Q: The target is a CheC-like protein domain-containing protein, possibly just one domain of it: MTTEEIKDKRKEKWLEVIFMIEALGIEKDVVKNALETHIQKLESLKSVLVYEKKFGDIEKVENPMKGVKEAYSQVVEVKLFAKDMFTLVNIVLVYGPSAVEILGPDRKEIALDEVQNLANLLAGVVHQFAAAGAGGIIISPERK

The starting nanobody, numbered sequentially along its chain, is: EVQLVESGGGLVQAGGSLRLSCVASGITISDHLTAWYRQPPGNERDWVATILRGLRLYADSVKGRFTVSRDNAKNTLYLQMNSLEPEDTATYYCWDFQEEIWGQGTLVTVSS

Predicted starting complex, target first:
């Protein structure tokens, strides 16, 4: 992706973001291949334009979880444009970045119905997390 | 060729129920973010529901009345619509995020 293409996407008000995506596994080659495949799928989206990828070194991790004495981790830093807010939310849900930094635009207009949909999407995620994590206890208004 | 084909639309009276189906071919949707949208006559396409693995998300207007689900063996996405209202009248579309494709749509008309 050229400097000119990057300028075009900024003019089009695409969301410019940095993702940090981490893979963890018990074998180095599996971690490396999984992370590379993960990023290739992200790159294949027409609503996403990746312009920089920086793969870190594969690192040994001791006692990453109960019952596992050692594993391997790799992180990739991905700089990309997402077409709109729903695209950004969808790639966060699907590709699971450990960190997200939004570089621009500084201001973006969003229609009220889009804000409502994003709010409901977020509320749904929180609600389902609470149900799963709390052993099925749901704290919500019971009307009807 | 990747295709999504919706079915199950029709005419139903208010308070009734319908179940929409979306059969995927050329891809396996079990790990995909898939969604239902609807387009009321003369209006823009509105988000209805999303399913990703076990995560099921709904627009406020359909929460508690509609249920999205998936049968992985049949590679089929479903939308169970209960307590239908005239405002639910629309063409309903199936969408796959990873392939960025839409189905053809199926018309639902809810009469009062």
């Amino acid at each position: 992706m050229t400097t000119e293409e990057i300028k075009d996407k900024r003019k089009e008000k695409w969301l410019e973001v940095i993702f940090m995506i981490e893979a963890l596994g018990i074998e180095k080659d599996v971690v490396k291949n999984a992370l590379e495949t993960h990023i290739q799928k992200l790159e294949s989206l027409k609503s996403v334009l990746v312009y920089e990828k920086k793969f870190g070194d594969i690192e040994k991790v001791e006692n990453p979880m109960k019952g596992v004495k050692e594993a391997y981790s790799q992180v990739v830093e991905v700089k990309l444009f997402a077409k709109d807010m729903f695209t950004l939310v969808n790639i966060v849900l699907v590709y699971g970045p450990s960190a997200v930094e939004i570089l621009g635009p500084d201001r973006k207009e969003i229609a009220l119905d889009e804000v409502q949909n994003l709010a409901n999407l977020l509320a749904g995620v929180v609600h389902q997390f609470a149900a799963a994590g709390a052993g099925g206890i749901i704290i919500s208004p019971e009307r009807k | 060729e990747v295709q999504l084909v919706e079915s199950g639309g029709g005419l139903v009276q208010a308070g009734g129920s319908l179940r929409l189906s979306c059969v995927a071919s050329g891809i396996t949707i079990s790990d995909h973010l898939t969604a239902w949208y609807r387009q009321p006559p003369g209006n823009e396409r509105d988000w209805v529901a999303t399913i990703l693995r076990g995560l099921r998300l709904y627009a406020d207007s359909v929460k508690g009345r509609f249920t999205v689900s998936r049968d992985n063996a049949k590679n089929t996405l479903y939308l169970q619509m209960n307590s239908l209202e005239p405002e639910d009248t629309a063409t309903y579309y199936c969408w796959d995020f990873q392939e960025e494709i839409w189905g053809q749509g199926t018309l639902v008309t809810v009469s009062s």

A: Every structure and binding verdict here is computed, not measured.

Q: The binder's Leu55, in CDR2, rests against target Val125 and Gln128. Does Leu55→Phe help or hurt?

A: It hurts predicted binding. Phe55 keeps Gln128 but leaves Val125, and the pose shifts. Framework contacts appear, but binder Arg56 loses its backbone hydrogen bond to Gln128. The ring may fit this helix surface poorly.

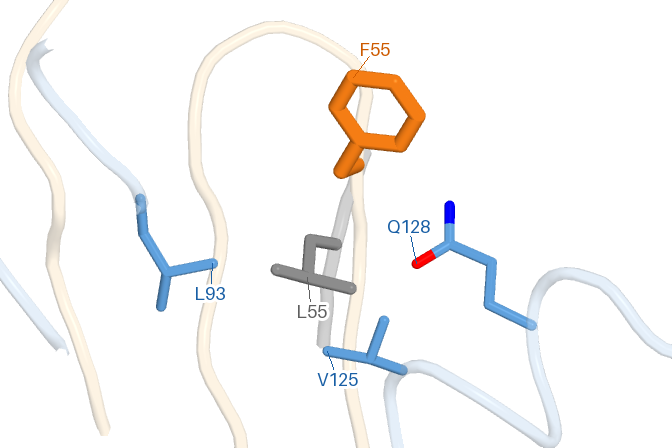
Leu55→Phe beside target Leu93, Val125 and Gln128, with the old side chain gray, the new one orange and target residues blue. Here and below, any dashes link polar atoms that lie close in one sampled model; the text goes by what most predictions agree on, which may be fewer bonds.

Q: Binder Leu57, also in CDR2, lies against target Leu121, Gly124 and Val125. Does Leu57→Pro impair binding?

A: No, predicted binding improves, and this becomes the working design. Pro57 covers Gly124, Val125 and Gln128. Binder Leu55 loses its earlier contacts, while framework Tyr37, Glu44 and Arg45 reach target Phe86, Asp113 and Asn117, respectively. Leu55→Phe gains those too, so they alone cannot explain the improvement. Compact, rigid proline may sit well over the glycine.

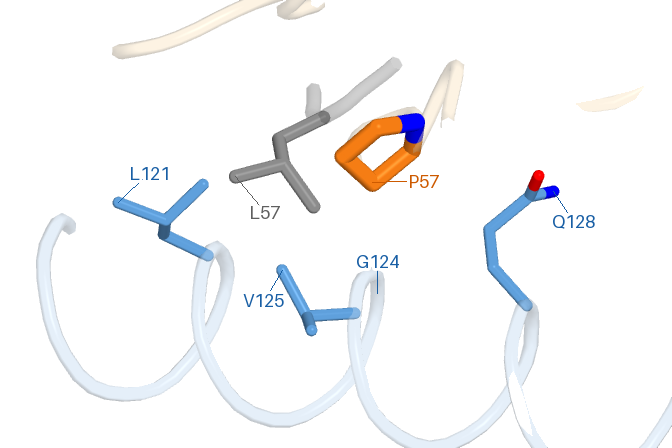
Leu57→Pro with target Leu121, Gly124, Val125 and Gln128.

Q: Binder Glu100, in CDR3, touches target Leu45 and Lys46, and hydrogen-bonds to Ser47 and the backbone of Lys46 and Ser47. Should Glu100→Leu go into affinity maturation?

A: No; it seems to undermine predicted binding severely. No reliable binding arrangement emerges. Leucine's side chain cannot hydrogen-bond, which probably costs the hold on this target loop.

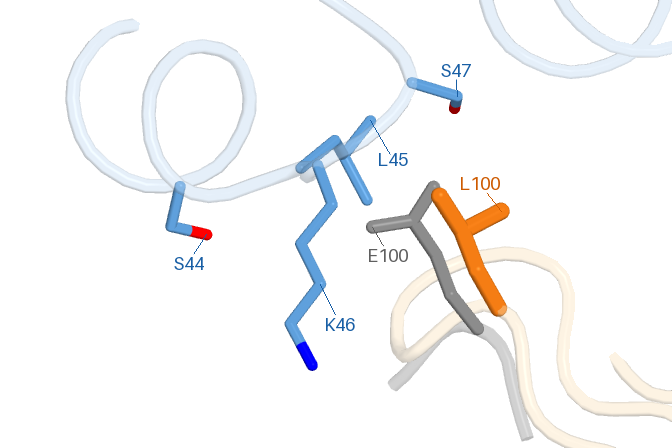
Glu100→Leu, overlaid on the earlier design's pose, with target Ser44, Leu45, Lys46 and Ser47.

Q: Give me a call on Glu100→Asp, facing that same loop: keep, cut or indifferent?

A: Cut; modelled binding worsens sharply, and the complex cannot be placed with confidence. Aspartate keeps the charge but is one carbon shorter, so reach probably matters.

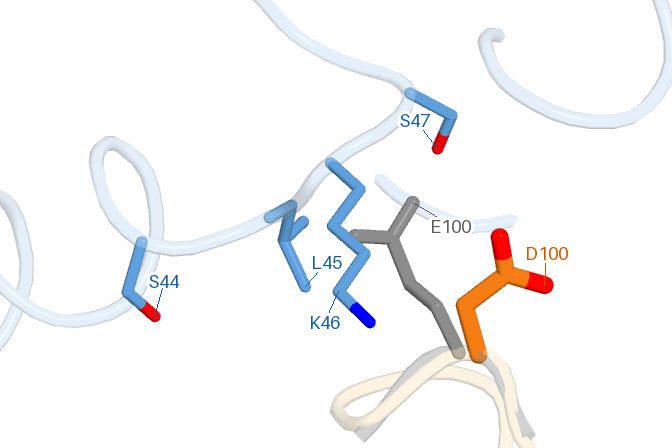
Glu100→Asp with target Ser44, Leu45, Lys46 and Ser47.

Q: I need something at least as good as the working design. Does Glu100→Ser clear that bar?

A: No, it is predicted to fall far short, again without a dependable pose. Serine can hydrogen-bond, but it is uncharged and probably too short to bridge to the loop. Glu100 stays.

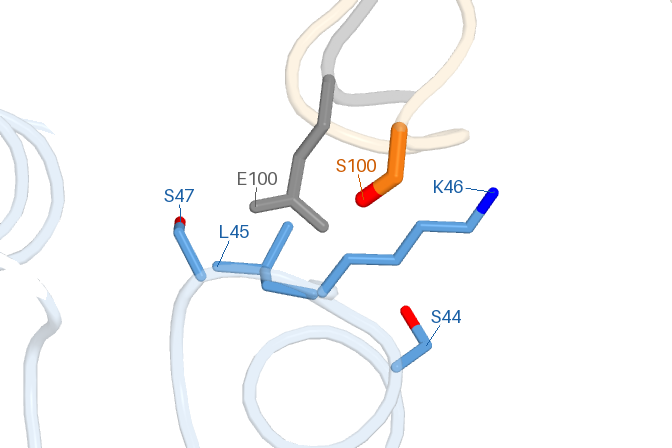
Glu100→Ser with target Ser44, Leu45, Lys46 and Ser47.

Q: Binder Leu52, in CDR2, contacts target Leu93. What happens if we go with Leu52→Phe?

A: Predicted binding gets weaker. Phe52 reaches both Leu93 and Val94, but binder Tyr37 and Glu44 lose Phe86 and Asp113. The larger ring may gain local contact at the expense of the framework's fit.

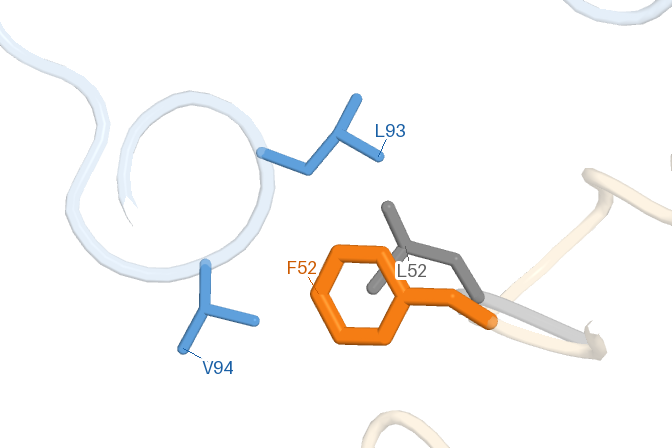
Leu52→Phe with target Leu93 and Val94.

Q: Binder Tyr58, in CDR2, only grazes target Gly124. Does Tyr58→Trp help or hurt?

A: It hurts badly in the prediction. Trp58 merely brushes Asn120, binder Tyr37, Glu44 and Arg45 lose their contacts, and binder Asp46 comes near the like-charged target Asp113. The extra bulk may disturb how the nanobody sits.

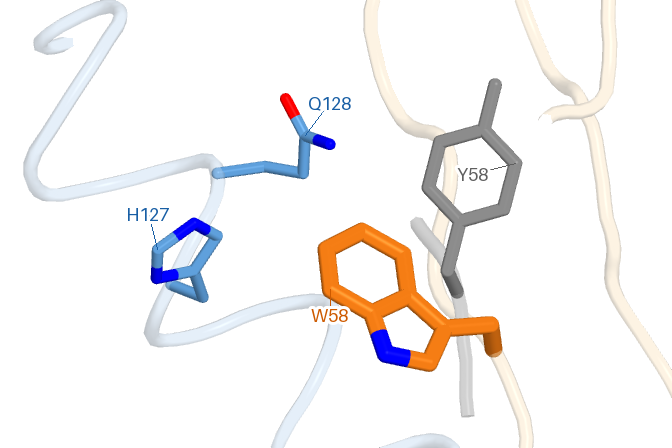
Tyr58→Trp with target His127 and Gln128.

Q: Binder Gln98, in CDR3, lightly touches target Leu45 and Val94. Does Gln98→Asp impair binding?

A: Yes, predicted binding is impaired. Asp98 forms a salt bridge with target Lys41, sits against Leu45 and makes a backbone hydrogen bond with Lys46. But binder Trp95 loses Asn90, and Phe97 loses Val94. The short side chain may draw CDR3 away from its better packing.

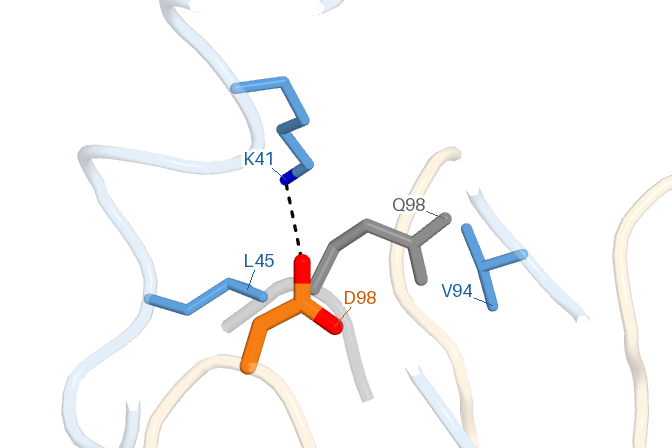
Gln98→Asp with target Lys41, Leu45 and Val94.

Q: Binder Pro57 sits on target Gly124, Val125 and Gln128. Should Pro57→Arg go into affinity maturation?

A: No; binding is expected to suffer greatly, and no trustworthy pose is found. A long, charged side chain probably has trouble fitting this close, largely nonpolar patch.

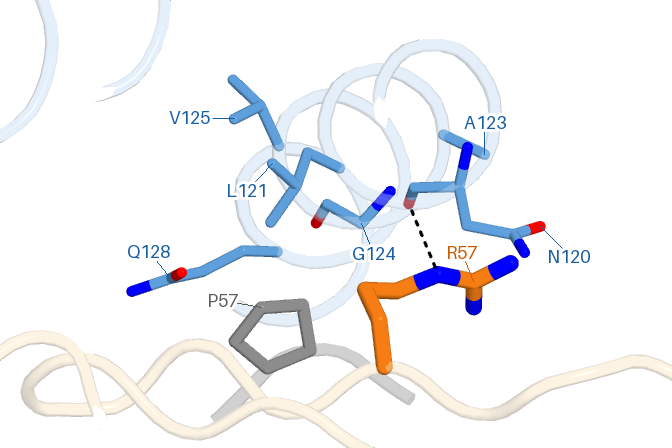
Pro57→Arg with target Asn120, Leu121, Ala123, Gly124, Val125 and Gln128.

Q: Back to binder Gln98, at the edge of target Leu45 and Val94. Keep, cut or indifferent on Gln98→Glu?

A: Keep; predicted binding improves, so Glu98 joins Pro57 in the working design. It skims the same residues, and binder Phe97 loses contact with target Tyr95, so the contacts don't explain the gain. A negative charge near the target's lysines might help when carried at glutamine's length.

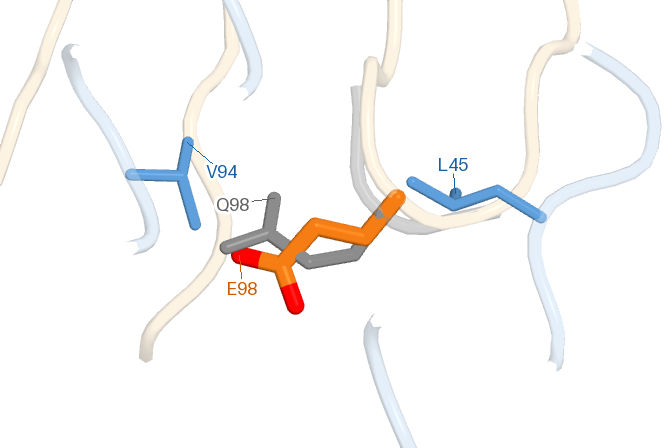
Gln98→Glu with target Leu45 and Val94.

Q: With Glu98 in place, binder Glu100 still hydrogen-bonds to target Lys46 and Ser47. Does Glu100→Asp clear the working design's bar now?

A: No, the prediction puts it well below. Asp100 forms a salt bridge with target Lys83, but gives up the loop, and binder Trp95 loses Asn90. An ion pair elsewhere apparently cannot replace those hydrogen bonds.

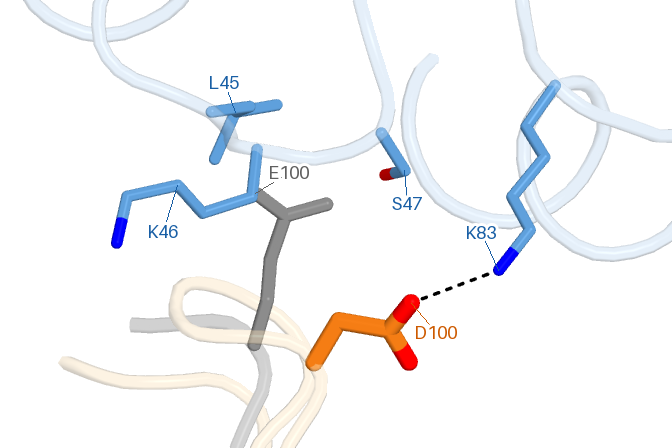
Glu100→Asp with target Leu45, Lys46, Ser47 and Lys83.

Q: Binder Tyr58 still just skims target Gly124. What happens with Tyr58→Ile?

A: Nothing really; predicted binding is roughly unchanged. Ile58 makes the same faint contact, suggesting that the ring contributes little. The working design keeps tyrosine.

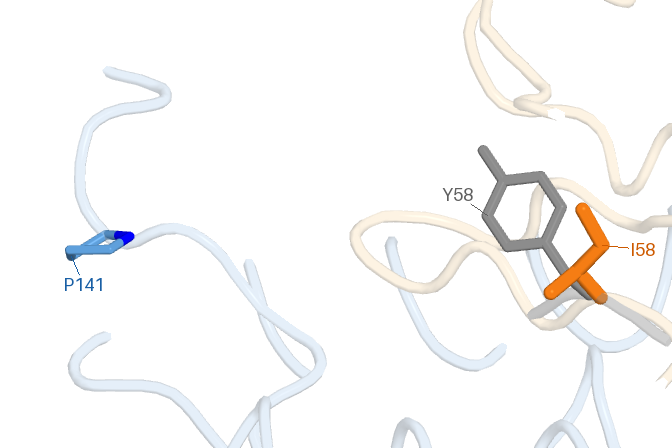
Tyr58→Ile with target Pro141.

Q: Binder Trp95, in CDR3, presses against target Phe86 and Asn90. Does Trp95→Gln help or hurt?

A: It hurts modelled binding heavily. Gln95 finds no lasting contact, the pose moves, and binder Tyr37, Glu44 and Arg45 lose their partners. Tryptophan's broad ring probably supports this part of the interface in a way a flexible amide cannot.

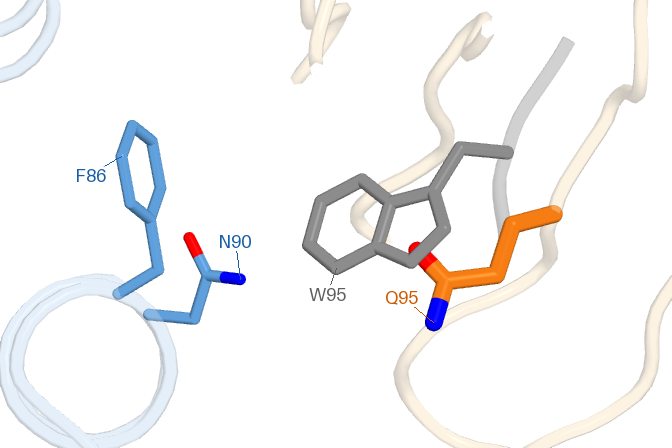
Trp95→Gln with target Phe86 and Asn90.

Q: Returning to binder Pro57, over target Gly124, Val125 and Gln128, does Pro57→Glu impair binding?

A: Yes, predicted binding is greatly impaired, with no convincing pose. Both charges now fare badly here, whereas the original leucine is accommodated. That suggests the patch prefers a nonpolar partner.

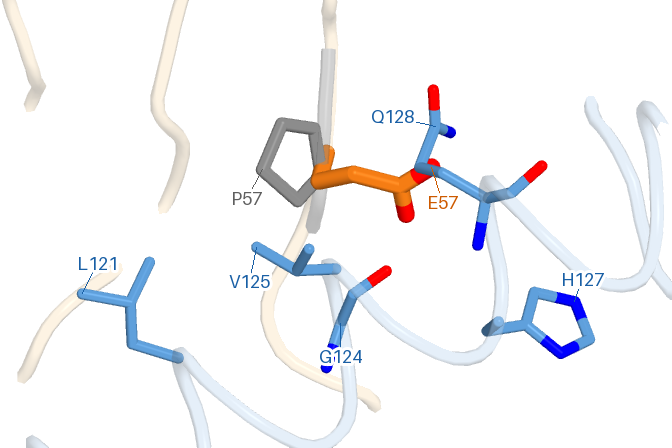
Pro57→Glu, overlaid on the earlier design's pose, with target Leu121, Gly124, Val125, His127 and Gln128.

Q: Should Tyr58→Thr, at the binder's marginal contact with target Gly124, go into affinity maturation?

A: Optional; predicted binding seems unaffected, and Tyr58 stays. Thr58 brushes Gly124 just as lightly. The position appears to accept smaller side chains, polar or not, though it does not tolerate tryptophan.

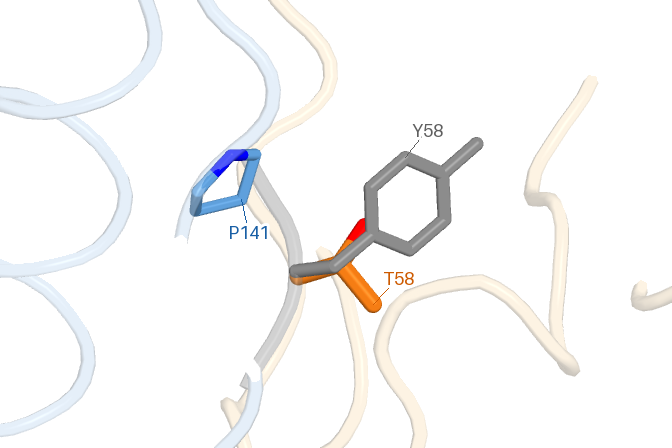
Tyr58→Thr with target Pro141.

Q: Which candidate comes out best overall?

A: The one carrying Leu57→Pro + Gln98→Glu. It is predicted to bind far better than the start, though confidence in its interface is only moderate. Its sequence is: EVQLVESGGGLVQAGGSLRLSCVASGITISDHLTAWYRQPPGNERDWVATILRGLRPYADSVKGRFTVSRDNAKNTLYLQMNSLEPEDTATYYCWDFEEEIWGQGTLVTVSS

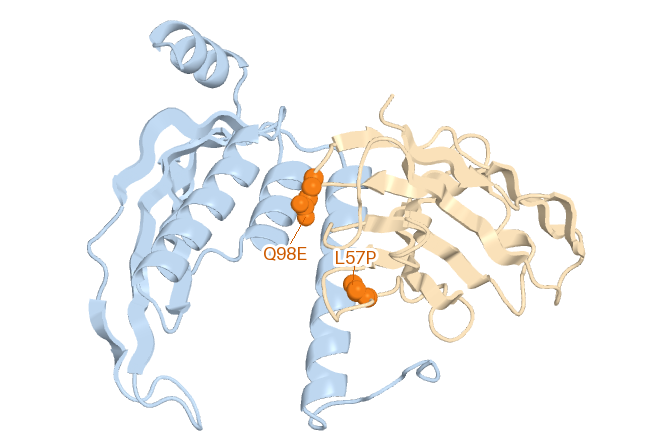
The whole final complex, with the target pale blue, the binder pale orange and side chains that differ from the start as orange spheres.

Q: What does this target want from a binder?

A: The predictions favor glutamate at binder position 100, long enough to hydrogen-bond with the target's Lys46–Ser47 loop, and tryptophan at 95 against Phe86 and Asn90. They favor compact proline at 57 over Gly124 and Val125, and glutamate at 98. Leucine beats phenylalanine at 52 and 55, while 58 accepts tyrosine, isoleucine or threonine.

Binder Phe97 also lies against target Leu45, Asn90, Ile91 and Val94, and framework Trp47 against Asn117, Asn120 and Leu121, though no candidate tests either.

The predictions argue against charge at 57, tryptophan at 58, glutamine at 95 and shorter or nonpolar replacements at 100. They also disfavor aspartate at 98, where a new salt bridge does not appear to repay the packing lost around it.